# Tuning a nanobody against a bacterial DUF3764 protein

The target was a bacterial DUF3764 domain-containing protein.

Target sequence: MAKFALIKFKINNDFHDWEQVFYSHQPLARQAGILELFHAKQADDPSSVAVLMTASSFDVFDDFMKNAAEEIASSGHILESTEVTMYEN

Starting nanobody, numbered sequentially rather than by an antibody scheme: EVQLVESGGGLVQPGGSLTLSCAASGSNLSDTSAAWYRQAPGKKRELVAGINGNGKIYYMDSVKGRFTISRDNAKNSVYLQMNSLRAEDTAVYYCTAFIPPGNPSVWRYYWGQGTLVTVSS

The two are predicted to dock like this:
């Protein structure tokens, strides 16, 4: 059963700059079993970003975030703003 | 209202030890993702140690063997035992937890106010 995480957060930089760091994470995310399905800025608030990812469990997301915490923090992602809504099929 | 409160920071000599505590109120830390971050002046915030909901533990390389994270579910608290402290460990230490704020399953990071650790002779 797949888990989906809709991850919403604020960034403190330009969306394009955040996005470059996000792309650089993706090979490691895929090795960890995490696949990104989309990412986008909010149309009326470009500092608000949403990412949809899928993995086999929430623990997979949590482990990856801890292992990549420094890179995530350096991307412009404001960690304390992060909200995650879990879905499953 | 969810709050995380750190304590245990202070001034310590190199080679000394401190235990940091993080007590939660307004939510239960059992099986949550918790972590300690630190930030020194002029430096980026960095993850020091973490404990996932499944009990898996992470340490940054420079603290492995010196620091130990633990969780006490009965006291709704997370601890960081810091041994063999060095000058580069000087920073404000923050407790964090990834906690659902309520129903439905919307999870947020919560951060404490920080506790200062100074390692100086």
């Amino acid at each position: 059963m797949a888990k989906f995480a809709l991850i919403k957060f604020k960034i403190n930089n330009d969306f394009h700059d955040w996005e470059q760091v996000f792309y650089s994470h993706q090979p490691l995310a895929r090795q960890a079993g995490i696949l990104e399905l989309f990412h986008a800025k909010q149309a009326d608030d470009p500092s608000s970003v949403a990412v949809l990812m899928t993995a086999s469990s929430f623990d997979v997301f949590d482990d990856f975030m801890k292992n990549a915490a420094e890179e995530i923090a350096s991307s412009g992602h404001i960690l304390e703003s992060t909200e995650v809504t879990m879905y499953e099929n | 209202e969810v709050q995380l409160v750190e304590s245990g920071g202070g001034l310590v000599q190199p080679g000394g030890s401190l235990t940091l505590s993080c007590a939660a109120s307004g939510s239960n830390l059992s099986d949550t993702s918790a972590a300690w971050y630190r930030q020194a002046p002029g430096k980026k915030r960095e993850l020091v140690a973490g404990i996932n909901g499944n009990g898996k533990i992470y340490y940054m390389d420079s603290v492995k063997g010196r620091f130990t994270i633990s969780r006490d579910n009965a006291k709704n608290s997370v601890y960081l035992q810091m041994n063999s402290l060095r000058a580069e460990d000087t920073a404000v230490y923050y407790c964090t937890a990834f906690i659902p704020p309520g129903n439905p399953s919307v999870w947020r990071y919560y951060w404490g106010q920080g506790t200062l650790v100074t390692v100086s002779s």

All structures and outcomes here were computed predictions, not laboratory measurements.

## Trial 1: Val106 and Arg108

Threonine in place of Val106 and glycine in place of Arg108, both in the binder's CDR3 loop, were predicted to weaken binding. Val106 had only grazed the target, whereas Arg108 had formed a salt bridge with target Glu83. Glycine may have loosened the loop, but the variant had no reliable pose, and neither replacement was tested alone.

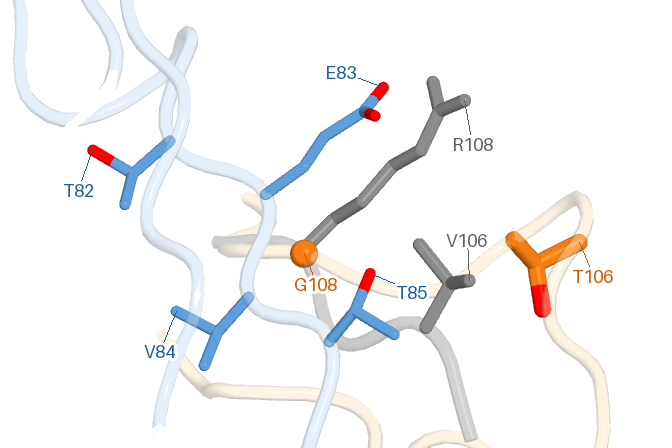
Thr106 and Gly108 overlaid on the earlier pose near target Glu83, with old side chains gray, new ones orange and target residues blue. Each close-up shows one of several predicted models, with close polar atoms joined by dashes; the description keeps to bonds found in a majority of the models.

## Trial 2: Tyr109

Leucine in place of Tyr109 in CDR3 was predicted to be advantageous and was carried forward. Tyrosine had rested against target Leu79 and Thr82. Leucine kept the Leu79 contact and added a backbone hydrogen bond with Thr82, which binder Phe98 now touched too, suggesting a better-seated loop.

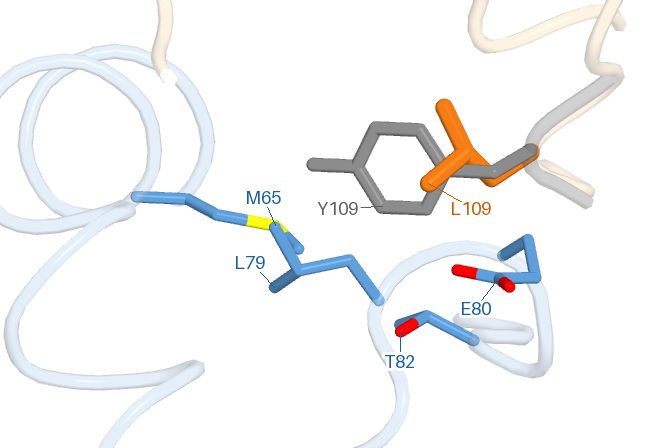
Leucine in place of Tyr109, beside target Leu79 and Thr82.

## Trial 3: Ser33 and Val106

With proline in place of Ser33 in CDR1 and isoleucine in place of Val106, predicted affinity was far lower. Serine had hydrogen-bonded to target Asp62 and Lys66, while valine had lain against target Glu83 and Thr85. No dependable pose emerged, though losing serine's hydroxyl was a plausible cause.

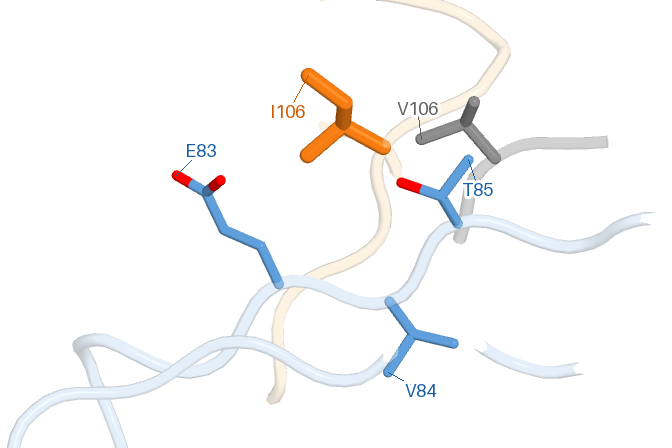
Isoleucine in place of Val106, near target Glu83 and Thr85.

## Trial 4: Tyr58 and Trp107

Arginine in place of Tyr58 in CDR2 and tyrosine in place of Trp107 in CDR3 were predicted to be tolerated, with little change, and were not kept. Arginine exchanged contact with target Asn67 for a salt bridge to target Asp63, a gain perhaps offset by repulsion from target Lys66. Tyr107 preserved tryptophan's contact with target Phe58 and its backbone hydrogen bond with target Val84.

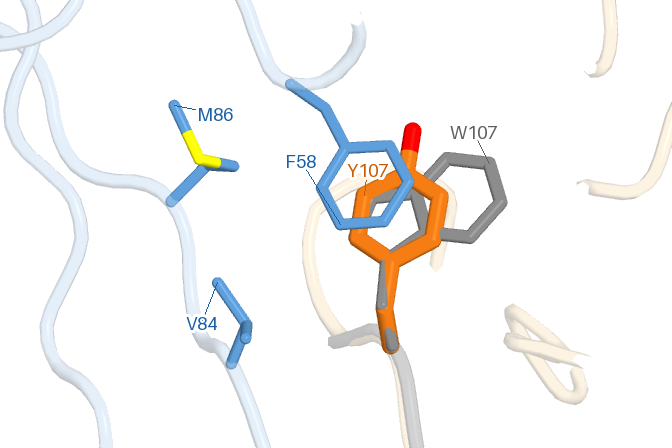
Tyrosine in place of Trp107, beside target Phe58 and Val84.

## Trial 5: Tyr58 and Arg108

Arginine in place of Tyr58, now with glycine in place of Arg108, was predicted to be severely damaging. The original side chains had touched target Asn67 and Glu83, respectively, and the variant could not be placed reliably. Suspicion fell on glycine, which had now appeared in two losing pairs.

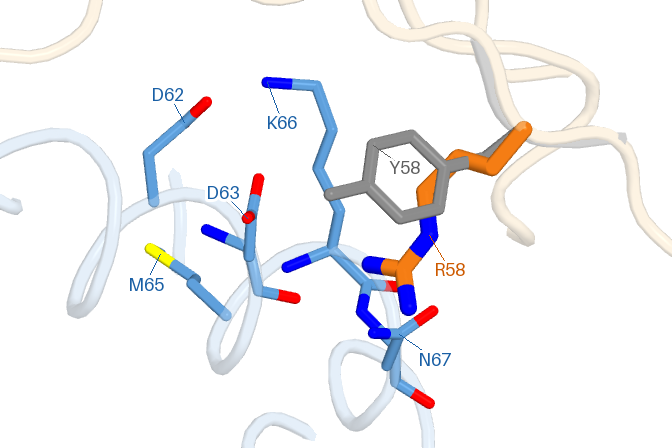
Arginine in place of Tyr58, overlaid on the earlier pose near target Asp63, Lys66 and Asn67.

## Trial 6: Asn52 and Tyr58

Aspartate in place of Asn52 and phenylalanine in place of Tyr58, both in CDR2, were far inferior by the score. Asparagine had hydrogen-bonded to target Asp63, and tyrosine had leaned on target Asn67. The new geometry was uncertain, but aspartate may have been repelled by this acidic patch.

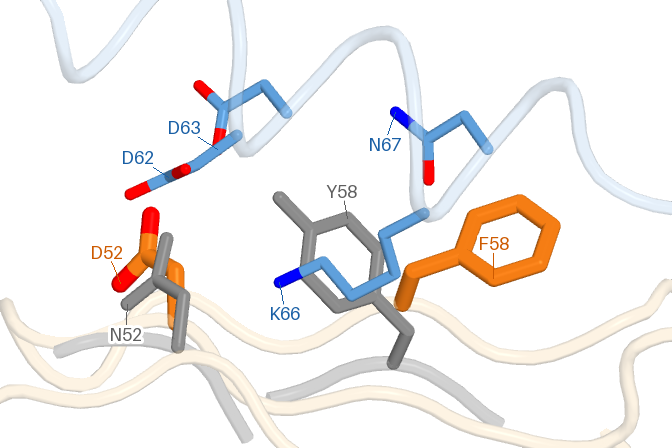
Binder replacements Asp52 and Phe58, near target Asp62, Asp63 and Asn67.

## Trial 7: Val106

Lysine in place of Val106 lowered predicted affinity. Packing against target Glu83 and Thr85 gave way to a salt bridge with Glu83, and binder Ile51 gained a backbone hydrogen bond to target Lys66. Salt bridges compete with water, so this one may not have repaid the lost packing.

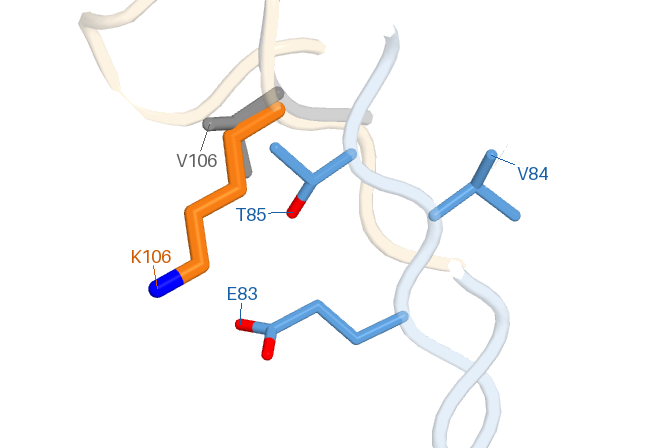
Lysine in place of Val106, beside target Glu83 and Thr85.

## Trial 8: Asn52 and Phe98

Lysine in place of Asn52 and histidine in place of Phe98 in CDR3 were predicted to weaken binding sharply. Asn52 had bonded to target Asp63, while Phe98 had nestled among target Phe58, Met65, Thr82 and Val84. Polar histidine may have suited that largely hydrophobic patch poorly, but the pose was unresolved and lysine could also have contributed.

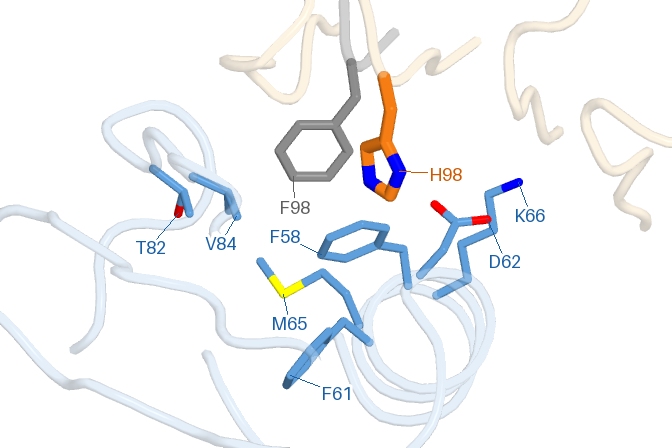
Histidine in place of Phe98, near target Phe58, Met65, Thr82 and Val84.

## Trial 9: Asn52 and Tyr58

With isoleucine in place of Asn52 and aspartate in place of Tyr58, predicted affinity was much lower. No trustworthy pose was found. Isoleucine's side chain could not reproduce the hydrogen bond to target Asp63, and aspartate removed the ring that had met target Asn67. Either loss could have mattered.

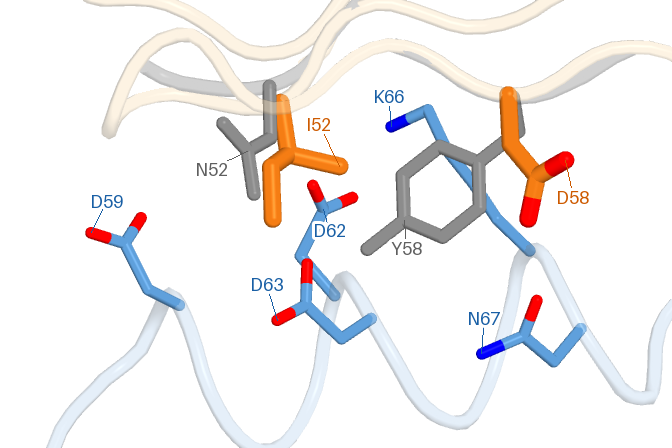
Binder Ile52 and Asp58 overlaid on the earlier pose near target Asp63 and Asn67.

## Trial 10: Phe98 and Ser105

Valine in place of Phe98 and histidine in place of Ser105, both in CDR3, were predicted to be highly damaging. Phe98 had covered the patch around target Met65, and Ser105 had shared a backbone hydrogen bond with target Met86. Short, branched valine may have fitted poorly, though without a credible pose the cause stayed open.

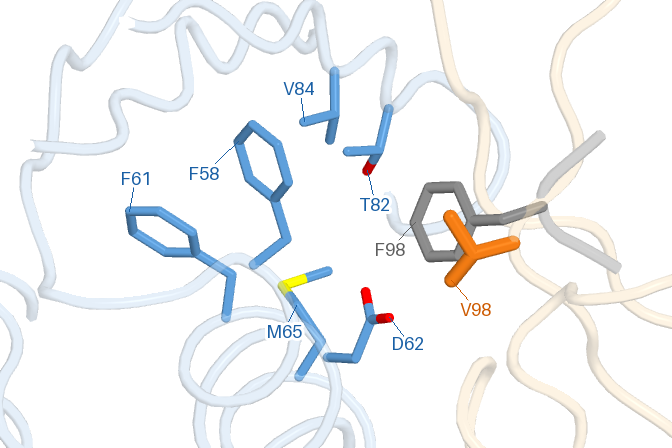
Valine in place of Phe98, near target Met65, Thr82 and Val84.

## Trial 11: Asn52 and Leu109

Alanine in place of Asn52 and phenylalanine in place of Leu109 were inferior by the score. Alanine removed the amide that had bonded to target Asp63, and phenylalanine brought a rigid ring where leucine had met target Leu79. The complex was too uncertain to show which mattered.

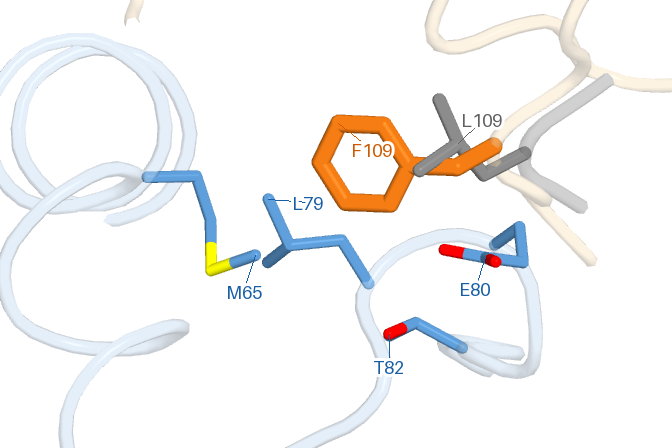
Phenylalanine in place of Leu109, near target Leu79 and Thr82.

## Trial 12: Ile51

Tyrosine in place of Ile51 in CDR2 was predicted to weaken binding. Isoleucine had only brushed target Lys66, and the variant lacked a reliable pose, so contacts did not explain the result. The larger ring may have disturbed the nanobody's own packing.

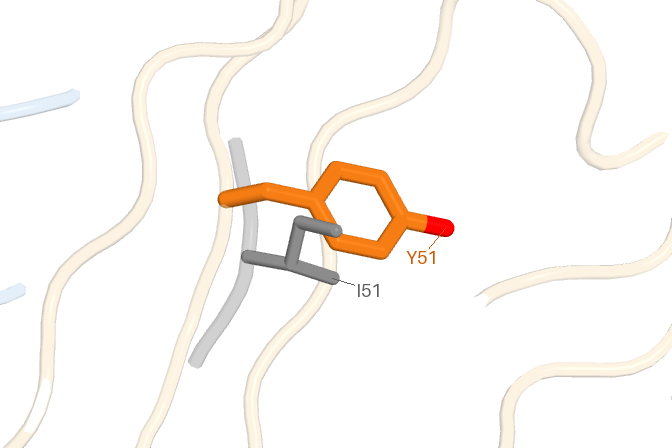
Tyrosine in place of Ile51, with no target residue close enough to draw.

## Trial 13: Ser33 and Asn52

Alanine in place of Ser33 and aspartate in place of Asn52 gave far lower predicted affinity. The original residues had together hydrogen-bonded to target Asp62, Asp63 and Lys66. Removing a hydroxyl and adding negative charge probably disrupted that network, although the new arrangement was unresolved.

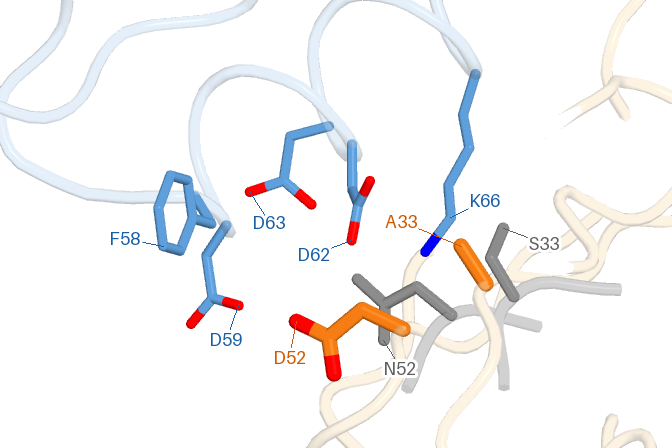
Binder Ala33 and Asp52, near target Asp62, Asp63 and Lys66.

## Trial 14: Phe98 and Trp107

Leucine in place of both Phe98 and Trp107 was predicted to strengthen binding, making this the best design so far. Leu98 only skimmed target Met65 and Val84, while Leu107 lost the contact with target Phe58 but kept the backbone bond to Val84.

Elsewhere, binder Arg45 switched its salt bridge from target Glu80 to Glu70, and binder Arg108 lost its bridge to target Glu83. Binder Leu47 reached target Asn67, and binder Ile51 gained a backbone hydrogen bond to target Lys66. Since local packing had thinned, the benefit may have come from this wider resettling.

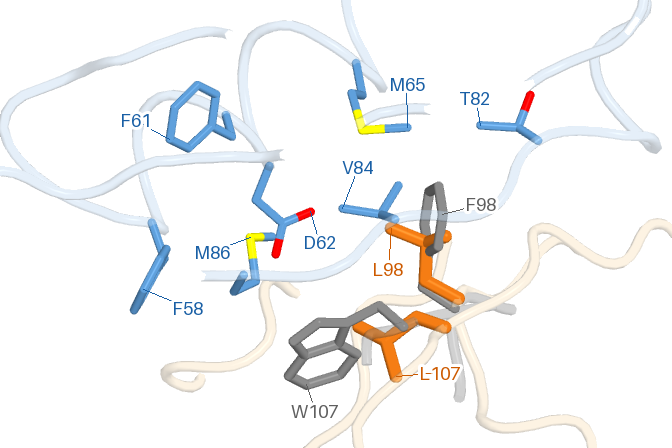
Leucines in place of Phe98 and Trp107, near target Phe58, Met65 and Val84.

## Trial 15: Leu98 and Val106

Phenylalanine in place of Leu98 and isoleucine in place of Val106 were superior by the score, and both were kept. The restored ring pressed against target Met65, Thr82 and Val84, while isoleucine touched target Glu83 as valine had. Renewed packing was a plausible explanation, though neither replacement was isolated.

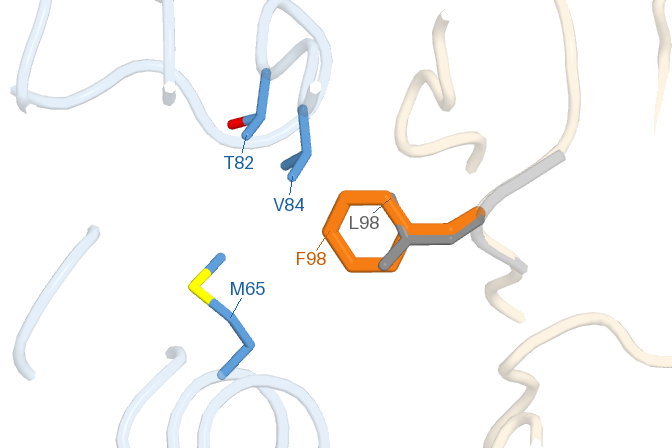
Phenylalanine in place of Leu98, beside target Met65, Thr82 and Val84.

## Trial 16: Ser33

Proline in place of Ser33, this time alone, was predicted to be severely damaging. No convincing pose remained. Proline lacks a hydroxyl and constrains the backbone, so it probably broke the hydrogen bonds to target Asp62 and Lys66, distorted CDR1, or both.

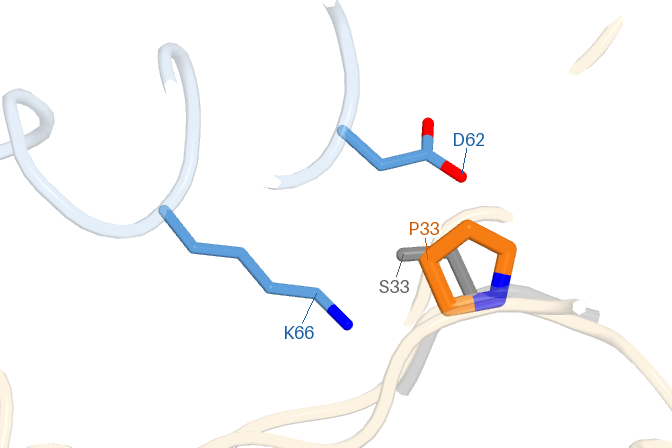
Proline in place of Ser33, near target Asp62 and Lys66.

## Trial 17: Ser33 and Tyr58

With proline in place of Ser33 and arginine in place of Tyr58, predicted affinity was far below that of the best design so far. Tyr58 had by now scarcely reached target Asn67, and the variant's placement was uncertain. Proline's predicted cost on its own seemed enough to explain the drop.

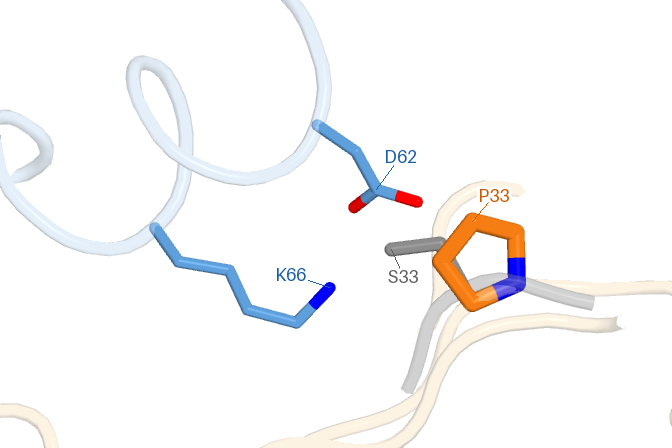
Proline in place of Ser33, overlaid on the earlier pose near target Asp62 and Lys66.

## Trial 18: Arg108 and Leu109

Lysine in place of Arg108 and tryptophan in place of Leu109 gave higher predicted affinity and were carried forward. Arginine had touched target Glu83 and hydrogen-bonded to the backbone of target Glu80, whereas lysine made only glancing contacts. Tryptophan kept the backbone bond to target Thr82 and extended its packing from target Leu79 to Met65, Ala69 and Thr82.

Binder Ala34 and Tyr37 also gained contacts with target Lys66. The pair's new interactions apparently outweighed the loss of others, from binder Gly53, Lys56 and Phe98 to target Asp62, Asp59 and Thr82, respectively.

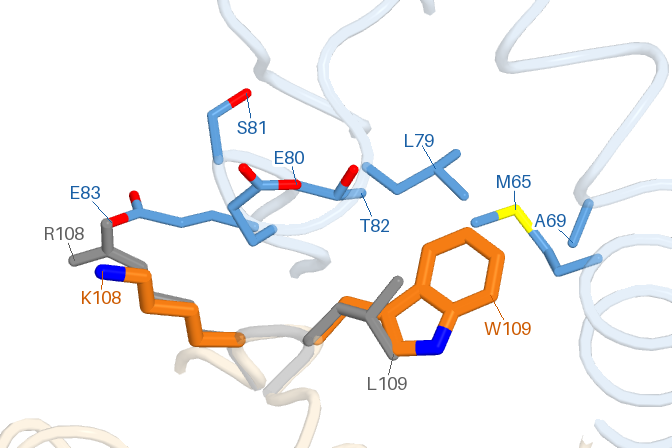
Binder Lys108 and Trp109, near target Met65, Ala69, Leu79 and Glu83.

## Trial 19: Asn28 and Trp109

Threonine in place of Asn28 in CDR1 and phenylalanine in place of Trp109 were predicted to weaken binding greatly. Neither residue at position 28 steadily touched the target. Phenylalanine retained target Leu79 and the backbone bond but no longer packed against target Met65, Ala69 or Thr82. The previous trial's surrounding changes reversed, and binder Trp111 lost target Leu79. The smaller ring probably could not span the patch.

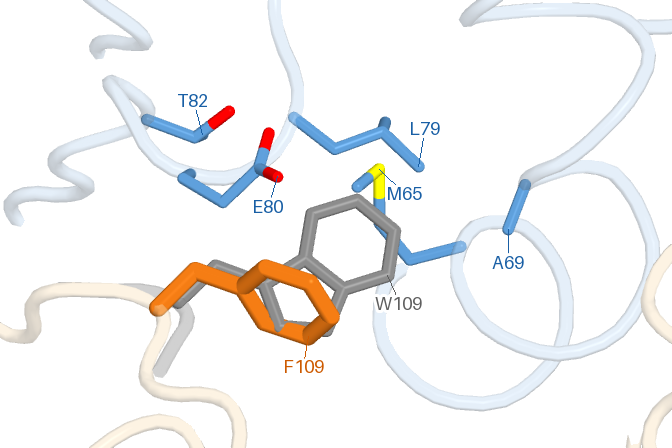
Phenylalanine in place of Trp109, near target Met65, Ala69, Leu79 and Thr82.

## What this target wants from a binder

The overall best design came from trial 18 and was far superior to the start by the score. It carried Ile106, Leu107, Lys108 and Trp109, and its interface was predicted with confidence.

Final sequence: EVQLVESGGGLVQPGGSLTLSCAASGSNLSDTSAAWYRQAPGKKRELVAGINGNGKIYYMDSVKGRFTISRDNAKNSVYLQMNSLRAEDTAVYYCTAFIPPGNPSILKWYWGQGTLVTVSS

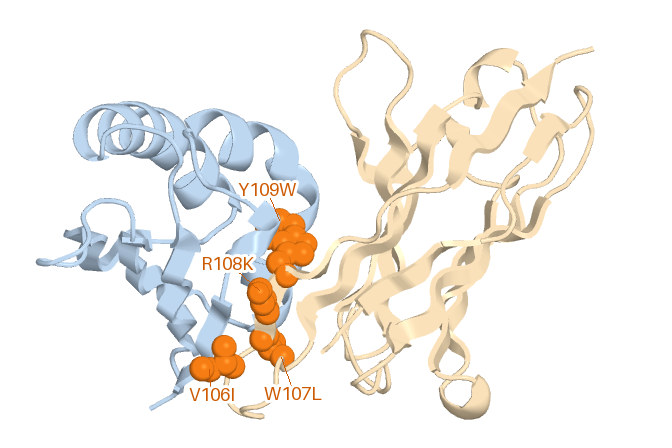
The final complex, with the target pale blue, the binder pale orange and side chains that differ from the start as orange spheres.

In CDR3, the predictions favored broad hydrophobic coverage, with Trp109 spanning target Met65, Ala69, Leu79 and Thr82, and Phe98 also meeting Met65. Position 106 suited a branched hydrophobic residue against target Glu83. Position 107 accepted several side chains while keeping its backbone bond to target Val84.

In CDR1 and CDR2, they favored small, neutral hydrogen-bonding residues, Ser33 and Asn52, facing target Asp62, Asp63 and Lys66. The unchanged framework added support, with binder Tyr37 and Leu47 against target Lys66, and binder Arg45 paired with target Glu70.

The predictions argued against proline at binder position 33, tyrosine at 51 and lysine at 106, despite its salt bridge. On the weaker evidence of paired replacements, they also discouraged replacing Asn52, or using histidine or valine at 98, glycine at 108 or phenylalanine at 109.